Scientist: The target is a putative thioredoxin 3 (TRX3) from Plasmodium: MYLDEYLQHRIENVLQLKRKNKEYDDSRYIRLPEGANLKDIFRSTKGFSLVLKFGANWCKPCNAIKEYFKNKTNTHVVTLIDIDVDIHEALQEEYNIKALPTFEFYFLLNDEWVVAQRIEGGNKKELEEAFKKYSLQREI

The starting nanobody, numbered sequentially, is: EVQLVESGGGLVQAGGSLRLSCVASGIDDFDGIMAWYRQPPGNERDWVATILLFYTYYADSVKGRFTVSRDNAKNTLYLQMNSLEPEDTATYYCWDNQHNIWGQGTLVTVSS

Predicted structure:
């Protein structure tokens, strides 16, 4: 079994359990403030799904996807972190960001945040599938 | 309508203290993630302090002298400024993460 496929299967199993248990909702959208330590957000997140978006104000594809991304807290149980690479240059280097926007989908497994998927570019169909795979969709 | 209103600015001698307040109104989903910025006369707006959940962060120039805090019951962000220096002279602004909005600012003047 390829490791990526095994990870995705584990995540799906956890999501099915979370759906049955009707977990409380701690979703939020965070514009990563200047000075803030991203690790503090990971440590203080009570949910199990977290998505980083790396973008910039001059980036047209980033701006085109911004409201779509922000609105995911309305439809999914997820913590969203919007990171401006011009403010957070060290994070751009640390995460090896070479294209904007770039998204990293995190899932909490056994008290550890794992990277479930990384998406480069603002493809809404690709993002929609990732949100479906790695976060709990709210009941309408 | 969401609004941020800063207050507490004024004229103070070097070594003195001031406490700034930022009252948020029209907010029913306030997430408690806020920051203080300042704009010295003729200069760019500079970051001063951030409050994020239970964490606080400070620019190096204000560490140990300034304390950011929040009273959730009053929807109010505070900046306690001690040991003020003439270089702290600026218009101070609060910023709110949830709505990406700024207050109108409050002027702090520190005389030697």
């Amino acid at each position: 079994m390829y490791l990526d496929e095994y990870l995705q299967h584990r995540i799906e199993n956890v999501l099915q359990l979370k759906r049955k248990n009707k977990e409380y909702d701690d979703s939020r959208y965070i514009r990563l403030p200047e000075g803030a330590n991203l690790k503090d957000i990971f440590r203080s997140t009570k949910g199990f799904s977290l998505v980083l978006k790396f973008g910039a104000n001059w980036c047209k594809p980033c701006n085109a996807i911004k409201e779509y991304f922000k609105n995911k807290t309305n439809t999914h149980v997820v913590t969203l972190i919007d990171i401006d690479v011009d403010i957070h240059e060290a994070l751009q280097e640390e995460y090896n960001i070479k294209a904007l926007p770039t998204f990293e989908f995190y899932f909490l497994l056994n008290d550890e945040w794992v990277v479930a998927q990384r998406i480069e570019g603002g493809n809404k169909k690709e993002l929609e599938e990732a949100f479906k795979k790695y976060s709990l969709q709210r009941e309408i | 309508e969401v609004q941020l209103v800063e207050s507490g600015g004024g004229l103070v001698q070097a070594g003195g203290s001031l406490r700034l307040s930022c009252v948020a109104s029209g907010i029913d989903d306030f997430d408690g993630i806020m920051a203080w910025y300042r704009q010295p006369p003729g200069n760019e707006r500079d970051w001063v302090a951030t409050i994020l959940l239970f964490y606080t962060y400070y620019a190096d120039s204000v560490k140990g002298r300034f304390t950011v805090s929040r009273d959730n019951a009053k929807n109010t962000l505070y900046l306690q400024m001690n040991s003020l220096e003439p270089e702290d002279t600026a218009t101070y602004y609060c910023w709110d993460n949830q709505h990406n909005i700024w207050g109108q600012g409050t002027l702090v003047t520190v005389s030697s």

Colleague: Every structure and binding outcome here comes from computation rather than experiment.

Scientist: What is the verdict on I33L in the binder's CDR1?

Colleague: Predicted to be highly detrimental. Binder I33 rests against target I30 and P33, whereas the leucine mutant cannot be placed reliably on the target. Leucine is equally hydrophobic but branches farther from the backbone, so its shape may crowd this spot.

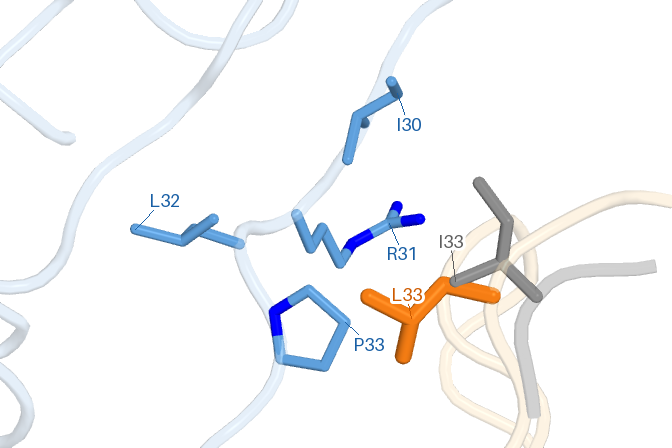
I33L is overlaid on the earlier pose by target I30 and P33, with the old side chain gray, the new one orange and target residues blue. Each close-up shows one of several predicted models, with close polar atoms joined by dashes; only those that persist from model to model count as bonds in the text.

Scientist: Does binding rise with T50D and Y57W together in CDR2?

Colleague: No, predicted binding falls sharply. Binder T50 touches target P33 and hydrogen bonds to the E34 backbone. Binder Y57 lies along target G35, A36 and N37, hydrogen bonding to the N37 backbone and to D40. The mutant has no dependable pose. Aspartate near the acidic E34 or a bulkier ring at 57 could each be responsible.

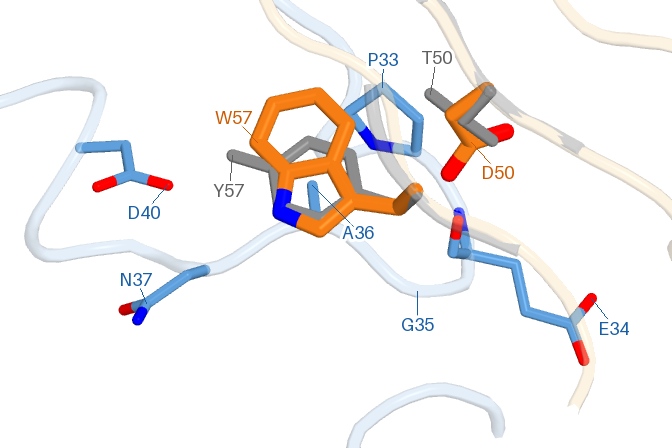
T50D and Y57W are overlaid on the earlier pose near target P33, E34, N37 and D40.

Scientist: Does T50M alone help, hurt or make no difference?

Colleague: It hurts predicted binding badly, leaving the placement uncertain. Methionine has no hydroxyl to offer the target's E34 backbone, and it is longer than threonine. I infer that the space beside target P33 suits a small polar side chain.

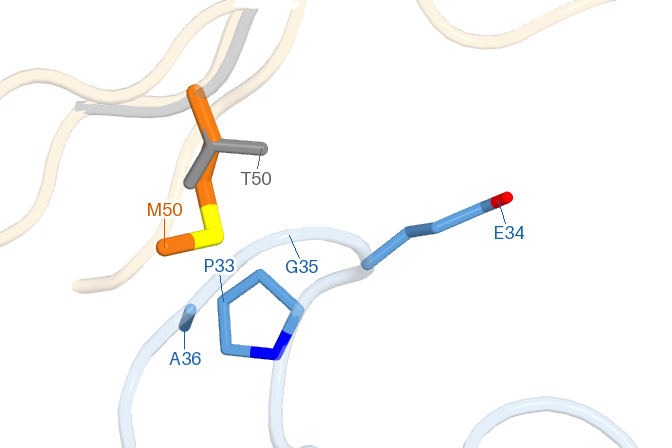
T50M is overlaid on the earlier pose beside target P33 through A36.

Scientist: What is the verdict on N97F in CDR3?

Colleague: Strongly detrimental in the prediction. Binder N97 hydrogen bonds to the backbone of target Y29 and R31, on a strand, and its own backbone also bonds to R31. With phenylalanine, no convincing complex emerges. A large ring without polar groups probably suits that strand's backbone poorly.

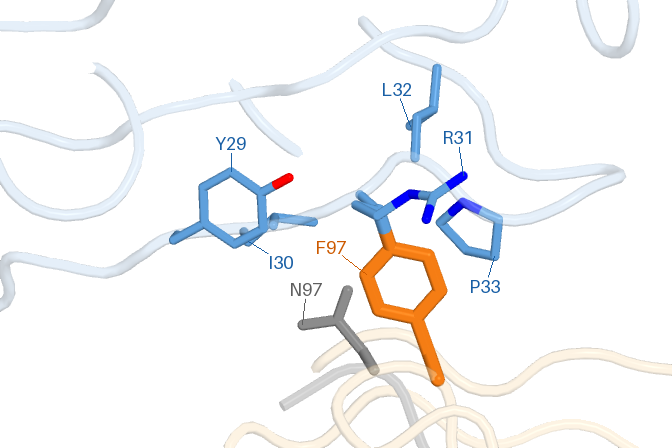
N97F is shown with target Y29 through P33.

Scientist: Does binding go up with Y55K and Y57N in CDR2?

Colleague: No, it is predicted to drop steeply, with no settled pose. Both binder tyrosines meet D40 on a target helix. Lysine might in principle pair with that acid, but the mutant gives up two rings, and asparagine probably cannot span Y57's contacts. Their separate effects are unknown.

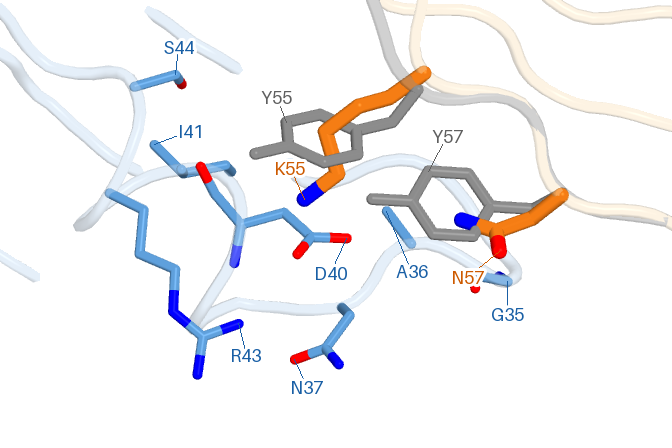
Y55K and Y57N are overlaid on the earlier pose near target N37, D40 and S44.

Scientist: How would you rate D31S in CDR1 combined with Y57K?

Colleague: The pair hurts greatly in the model, and the binder's position becomes unclear. Binder D31 only grazes target R28 and Y29, so I suspect the loss of Y57's broad contact, though neither change is isolated. A flexible lysine is a poor copy of a flat ring.

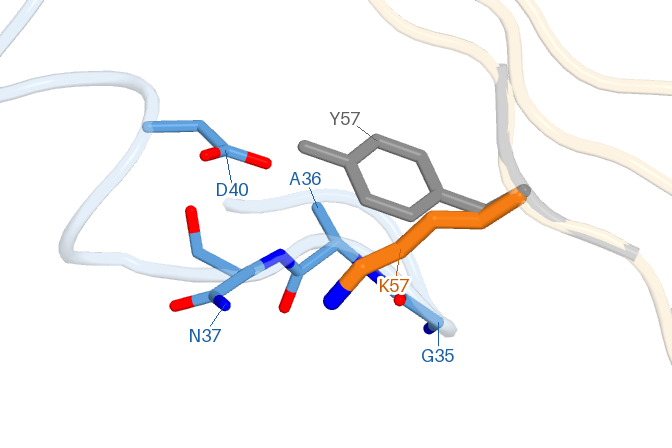
Y57K is overlaid on the earlier pose beside target G35, A36, N37 and D40.

Scientist: And the verdict on M34Q in CDR1 with Y57E?

Colleague: Very detrimental, as computed, with no trustworthy pose. Binder M34 has no lasting target contact, but this position usually faces a nanobody's core, where glutamine could be disruptive. Glutamate at 57 might also repel target D40.

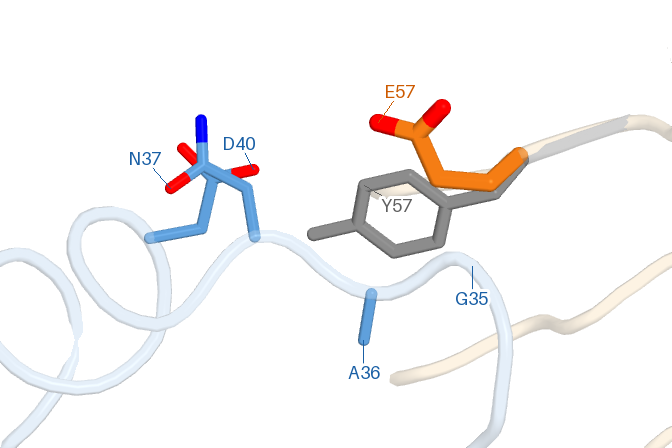
Y57E is overlaid on the earlier pose near target G35 through N37 and D40.

Scientist: Does binding rise with just Y57F?

Colleague: No, predicted binding falls a long way, and the mutant finds no reliable placement. Phenylalanine keeps the ring and removes only the hydroxyl. That suggests hydrogen bonding around target N37 and D40 matters, and that covering the loop with a ring is not enough.

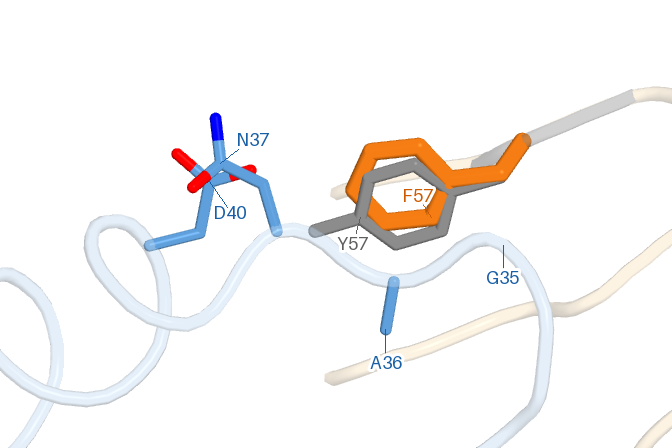
Y57F is overlaid on the earlier pose by target G35, A36, N37 and D40.

Scientist: Does N100D in CDR3 help, hurt or leave things level?

Colleague: It helps predicted binding. Binder N100 already leans against target R31, and aspartate keeps that contact while adding a salt bridge. A complementary charge with almost no change in shape plausibly explains the gain. Elsewhere, binder D31 gains a backbone hydrogen bond to target R28, while binder Y37 loses its bond to target E34. This mutant replaces the starting design as the running best.

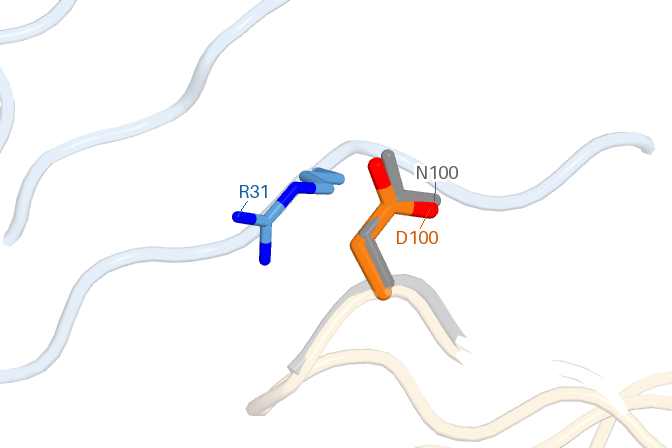
N100D is shown with target R31.

Scientist: On that background, what is the verdict on I33V with Y57F?

Colleague: Predicted to be severely detrimental, with no credible pose. Valine shortens the side chain facing target I30 and P33, and phenylalanine again removes the hydroxyl near target D40. Y57F alone was already damaging, so this says little about valine.

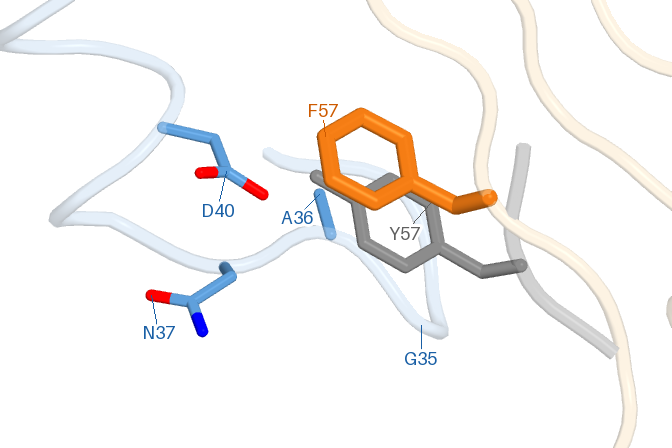
Y57F is shown with target G35, A36, N37 and D40.

Scientist: Does binding improve after L53N in CDR2?

Colleague: No, it falls in the prediction. Binder L53 just brushes target R28 and S44, and asparagine forms a hydrogen bond to S44. Binder N97 also gains contact with target R31. However, the bonds from binder D31 to target R28 and from N97 to the target's Y29 backbone disappear, as does binder L52's contact with target P33. The new bond seems not to repay those losses.

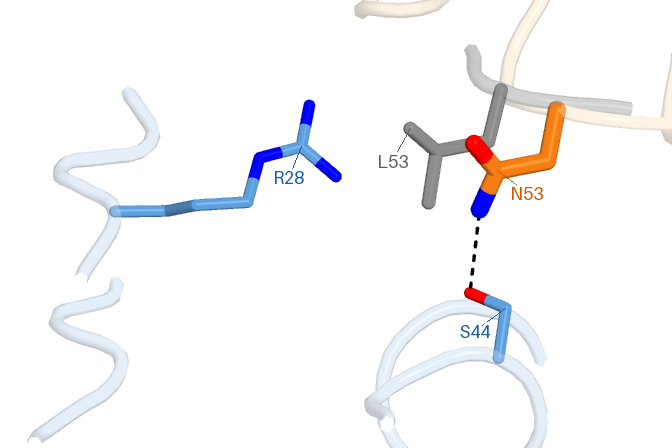
L53N is shown with target R28 and S44.

Scientist: How do you rate D31G in CDR1?

Colleague: It hurts modelled binding. Binder D31's backbone bonds to target R28, while glycine makes no lasting contact. Binder L52 and W95 both lose touch with target P33, and binder N97 loses its bond to target Y29, though it gains contact with R31. Glycine has the backbone to make the old bond, so added loop flexibility may be the cause.

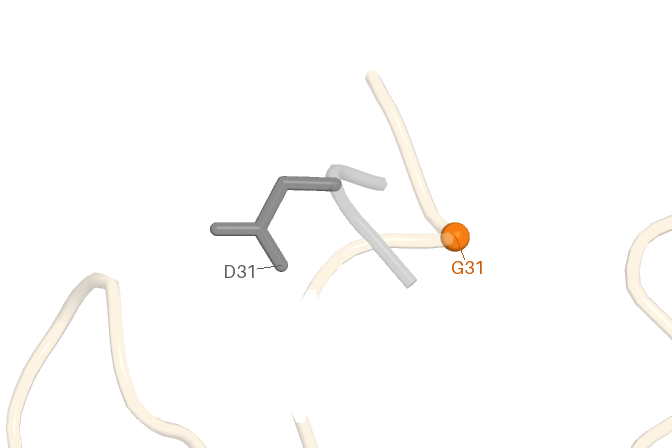
D31G is shown with the old binder overlaid on the new pose and no target residue near enough to draw.

Scientist: What is the verdict on L52E in CDR2 plus N97V?

Colleague: Heavily detrimental by prediction, and the pose is unresolved. Binder L52 nestles against target P33 and I41, a hydrophobic patch where a charge is probably costly. Valine at 97 cannot make side-chain hydrogen bonds to the target backbone at Y29 and R31. Either change could account for the result.

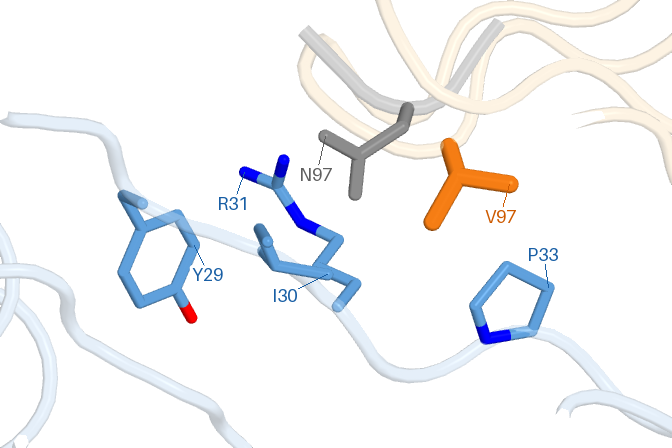
N97V is overlaid on the earlier pose near target Y29, I30, R31 and P33.

Scientist: Does Y57L raise binding?

Colleague: No, computed binding drops greatly, with no clear placement. Leucine offers neither tyrosine's flat face for target G35 through N37 nor its hydroxyl for N37 and D40. Hydrophobicity alone appears insufficient here.

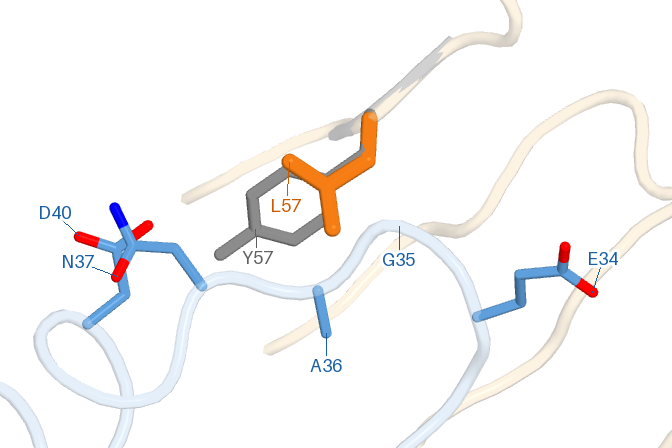
Y57L is overlaid on the earlier pose beside target E34 through N37 and D40.

Scientist: Does Y57E by itself help, hurt or do nothing?

Colleague: It is predicted to hurt badly, even with binder M34 intact, and no firm pose results. Glutamate removes the ring and would bring a negative charge toward target D40, where tyrosine can donate a hydrogen bond. Polarity alone seems insufficient too.

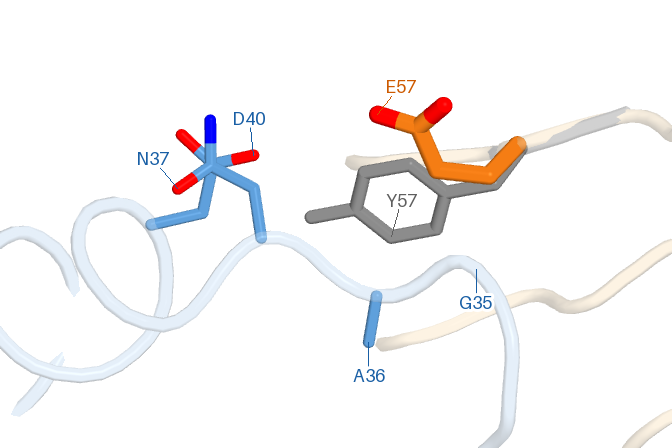
Y57E is overlaid on the earlier pose by target G35, A36, N37 and D40.

Scientist: What is the verdict on Y55N without a second mutation?

Colleague: Detrimental in the model. Asparagine still touches target D40, as tyrosine did, but binder D31 loses its backbone bond to target R28. The smaller side chain may cover the helix less well, though the contacts do not explain that distant loss.

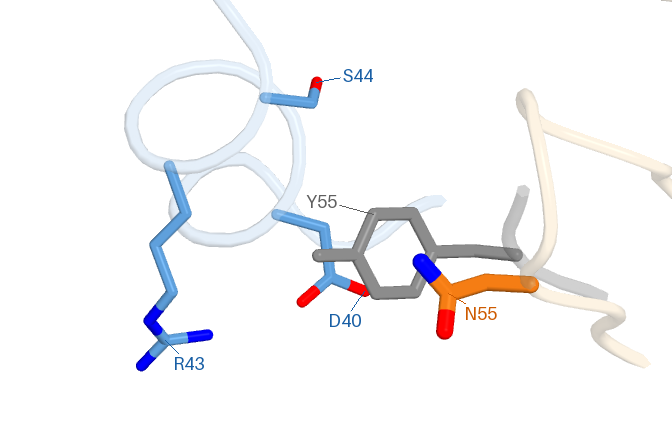
Y55N is shown with target D40, R43 and S44.

Scientist: Does binding rise with I33A in CDR1 and W95M in CDR3?

Colleague: Yes, predicted binding rises. Alanine keeps contact with target P33 but gives up I30. Binder W95 lay against target R31 and P33, whereas methionine has no persistent contact. Meanwhile, binder Y37 regains its bond to target E34, binder Y55 reaches target S44, and binder N97 meets target P33. The bonds from binder D31 to target R28 and from N97 to target Y29 are lost.

Removing bulk may let the surfaces settle together differently, but neither mutation can take the credit alone. Both join N100D in the running best.

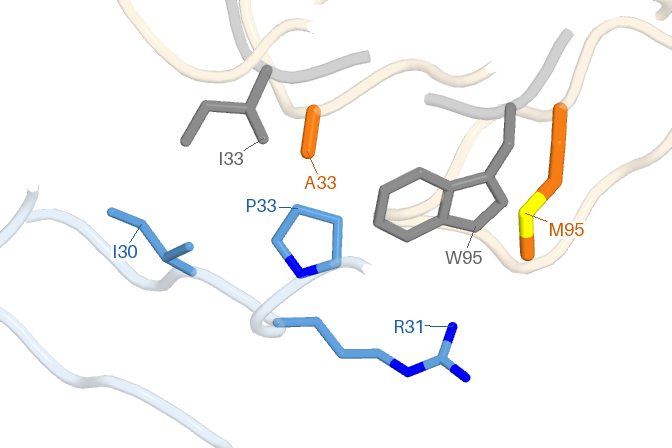
I33A and W95M are shown with target I30, R31 and P33.

Scientist: How would you rate T50H with Q98L in CDR3?

Colleague: They hurt predicted binding severely, leaving no reliable pose. Histidine puts a ring where binder T50 fits against target P33 and bonds to the E34 backbone. In the running best, binder Q98 hydrogen bonds to the backbone of target Y29 and R31, which leucine's side chain cannot do. Both are plausible causes.

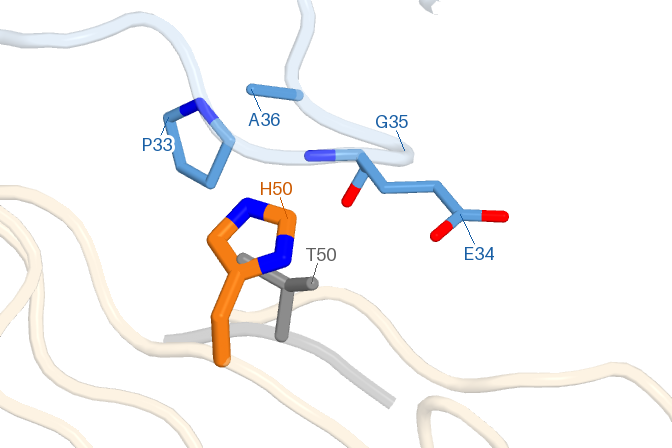
T50H is shown with target P33 through A36.

Scientist: Which design comes out best overall?

Colleague: The one carrying I33A, W95M and N100D. It is predicted to bind far better than the start, with moderate confidence in the modelled interface. Its sequence is: EVQLVESGGGLVQAGGSLRLSCVASGIDDFDGAMAWYRQPPGNERDWVATILLFYTYYADSVKGRFTVSRDNAKNTLYLQMNSLEPEDTATYYCMDNQHDIWGQGTLVTVSS

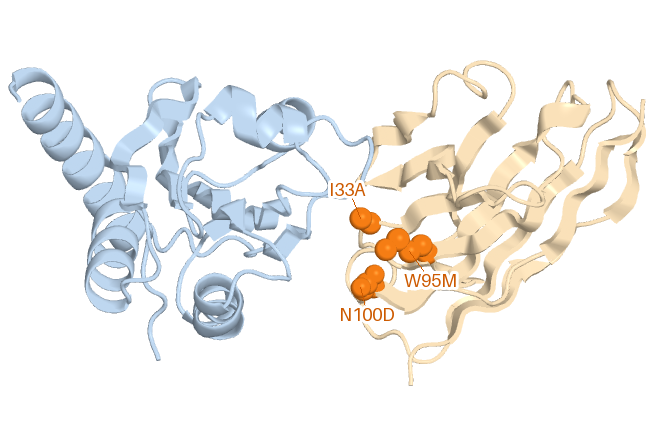
The final complex has the target in pale blue, the binder in pale orange and the side chains that differ from the start as orange spheres.

Scientist: What does this target want from a binder?

Colleague: The predictions favor a close fit along the target's P33 to N37 loop and the adjoining helix. Binder 57 needs tyrosine, apparently for both ring and hydroxyl, and 50 favors the small, polar threonine. Hydrophobic L52 covers target P33 and I41, while Y55 and L53 do better than asparagine. Framework Y37 and W47 hold target E34, though no mutant tests them.

Along the target's strand, the predictions favor amides at binder 97 and 98 for backbone hydrogen bonds, with 98 tested only in a pair. Aspartate is favored at 100 near target R31, although its salt bridge is not among the final model's main contacts. Smaller side chains at 33 and 95 are favored together.

They argue against replacing binder Y57, adding bulk at 50, or using leucine at 33 or glycine at 31. They also disfavor swapping hydrogen-bonding side chains for hydrophobic ones where the binder meets the target's backbone.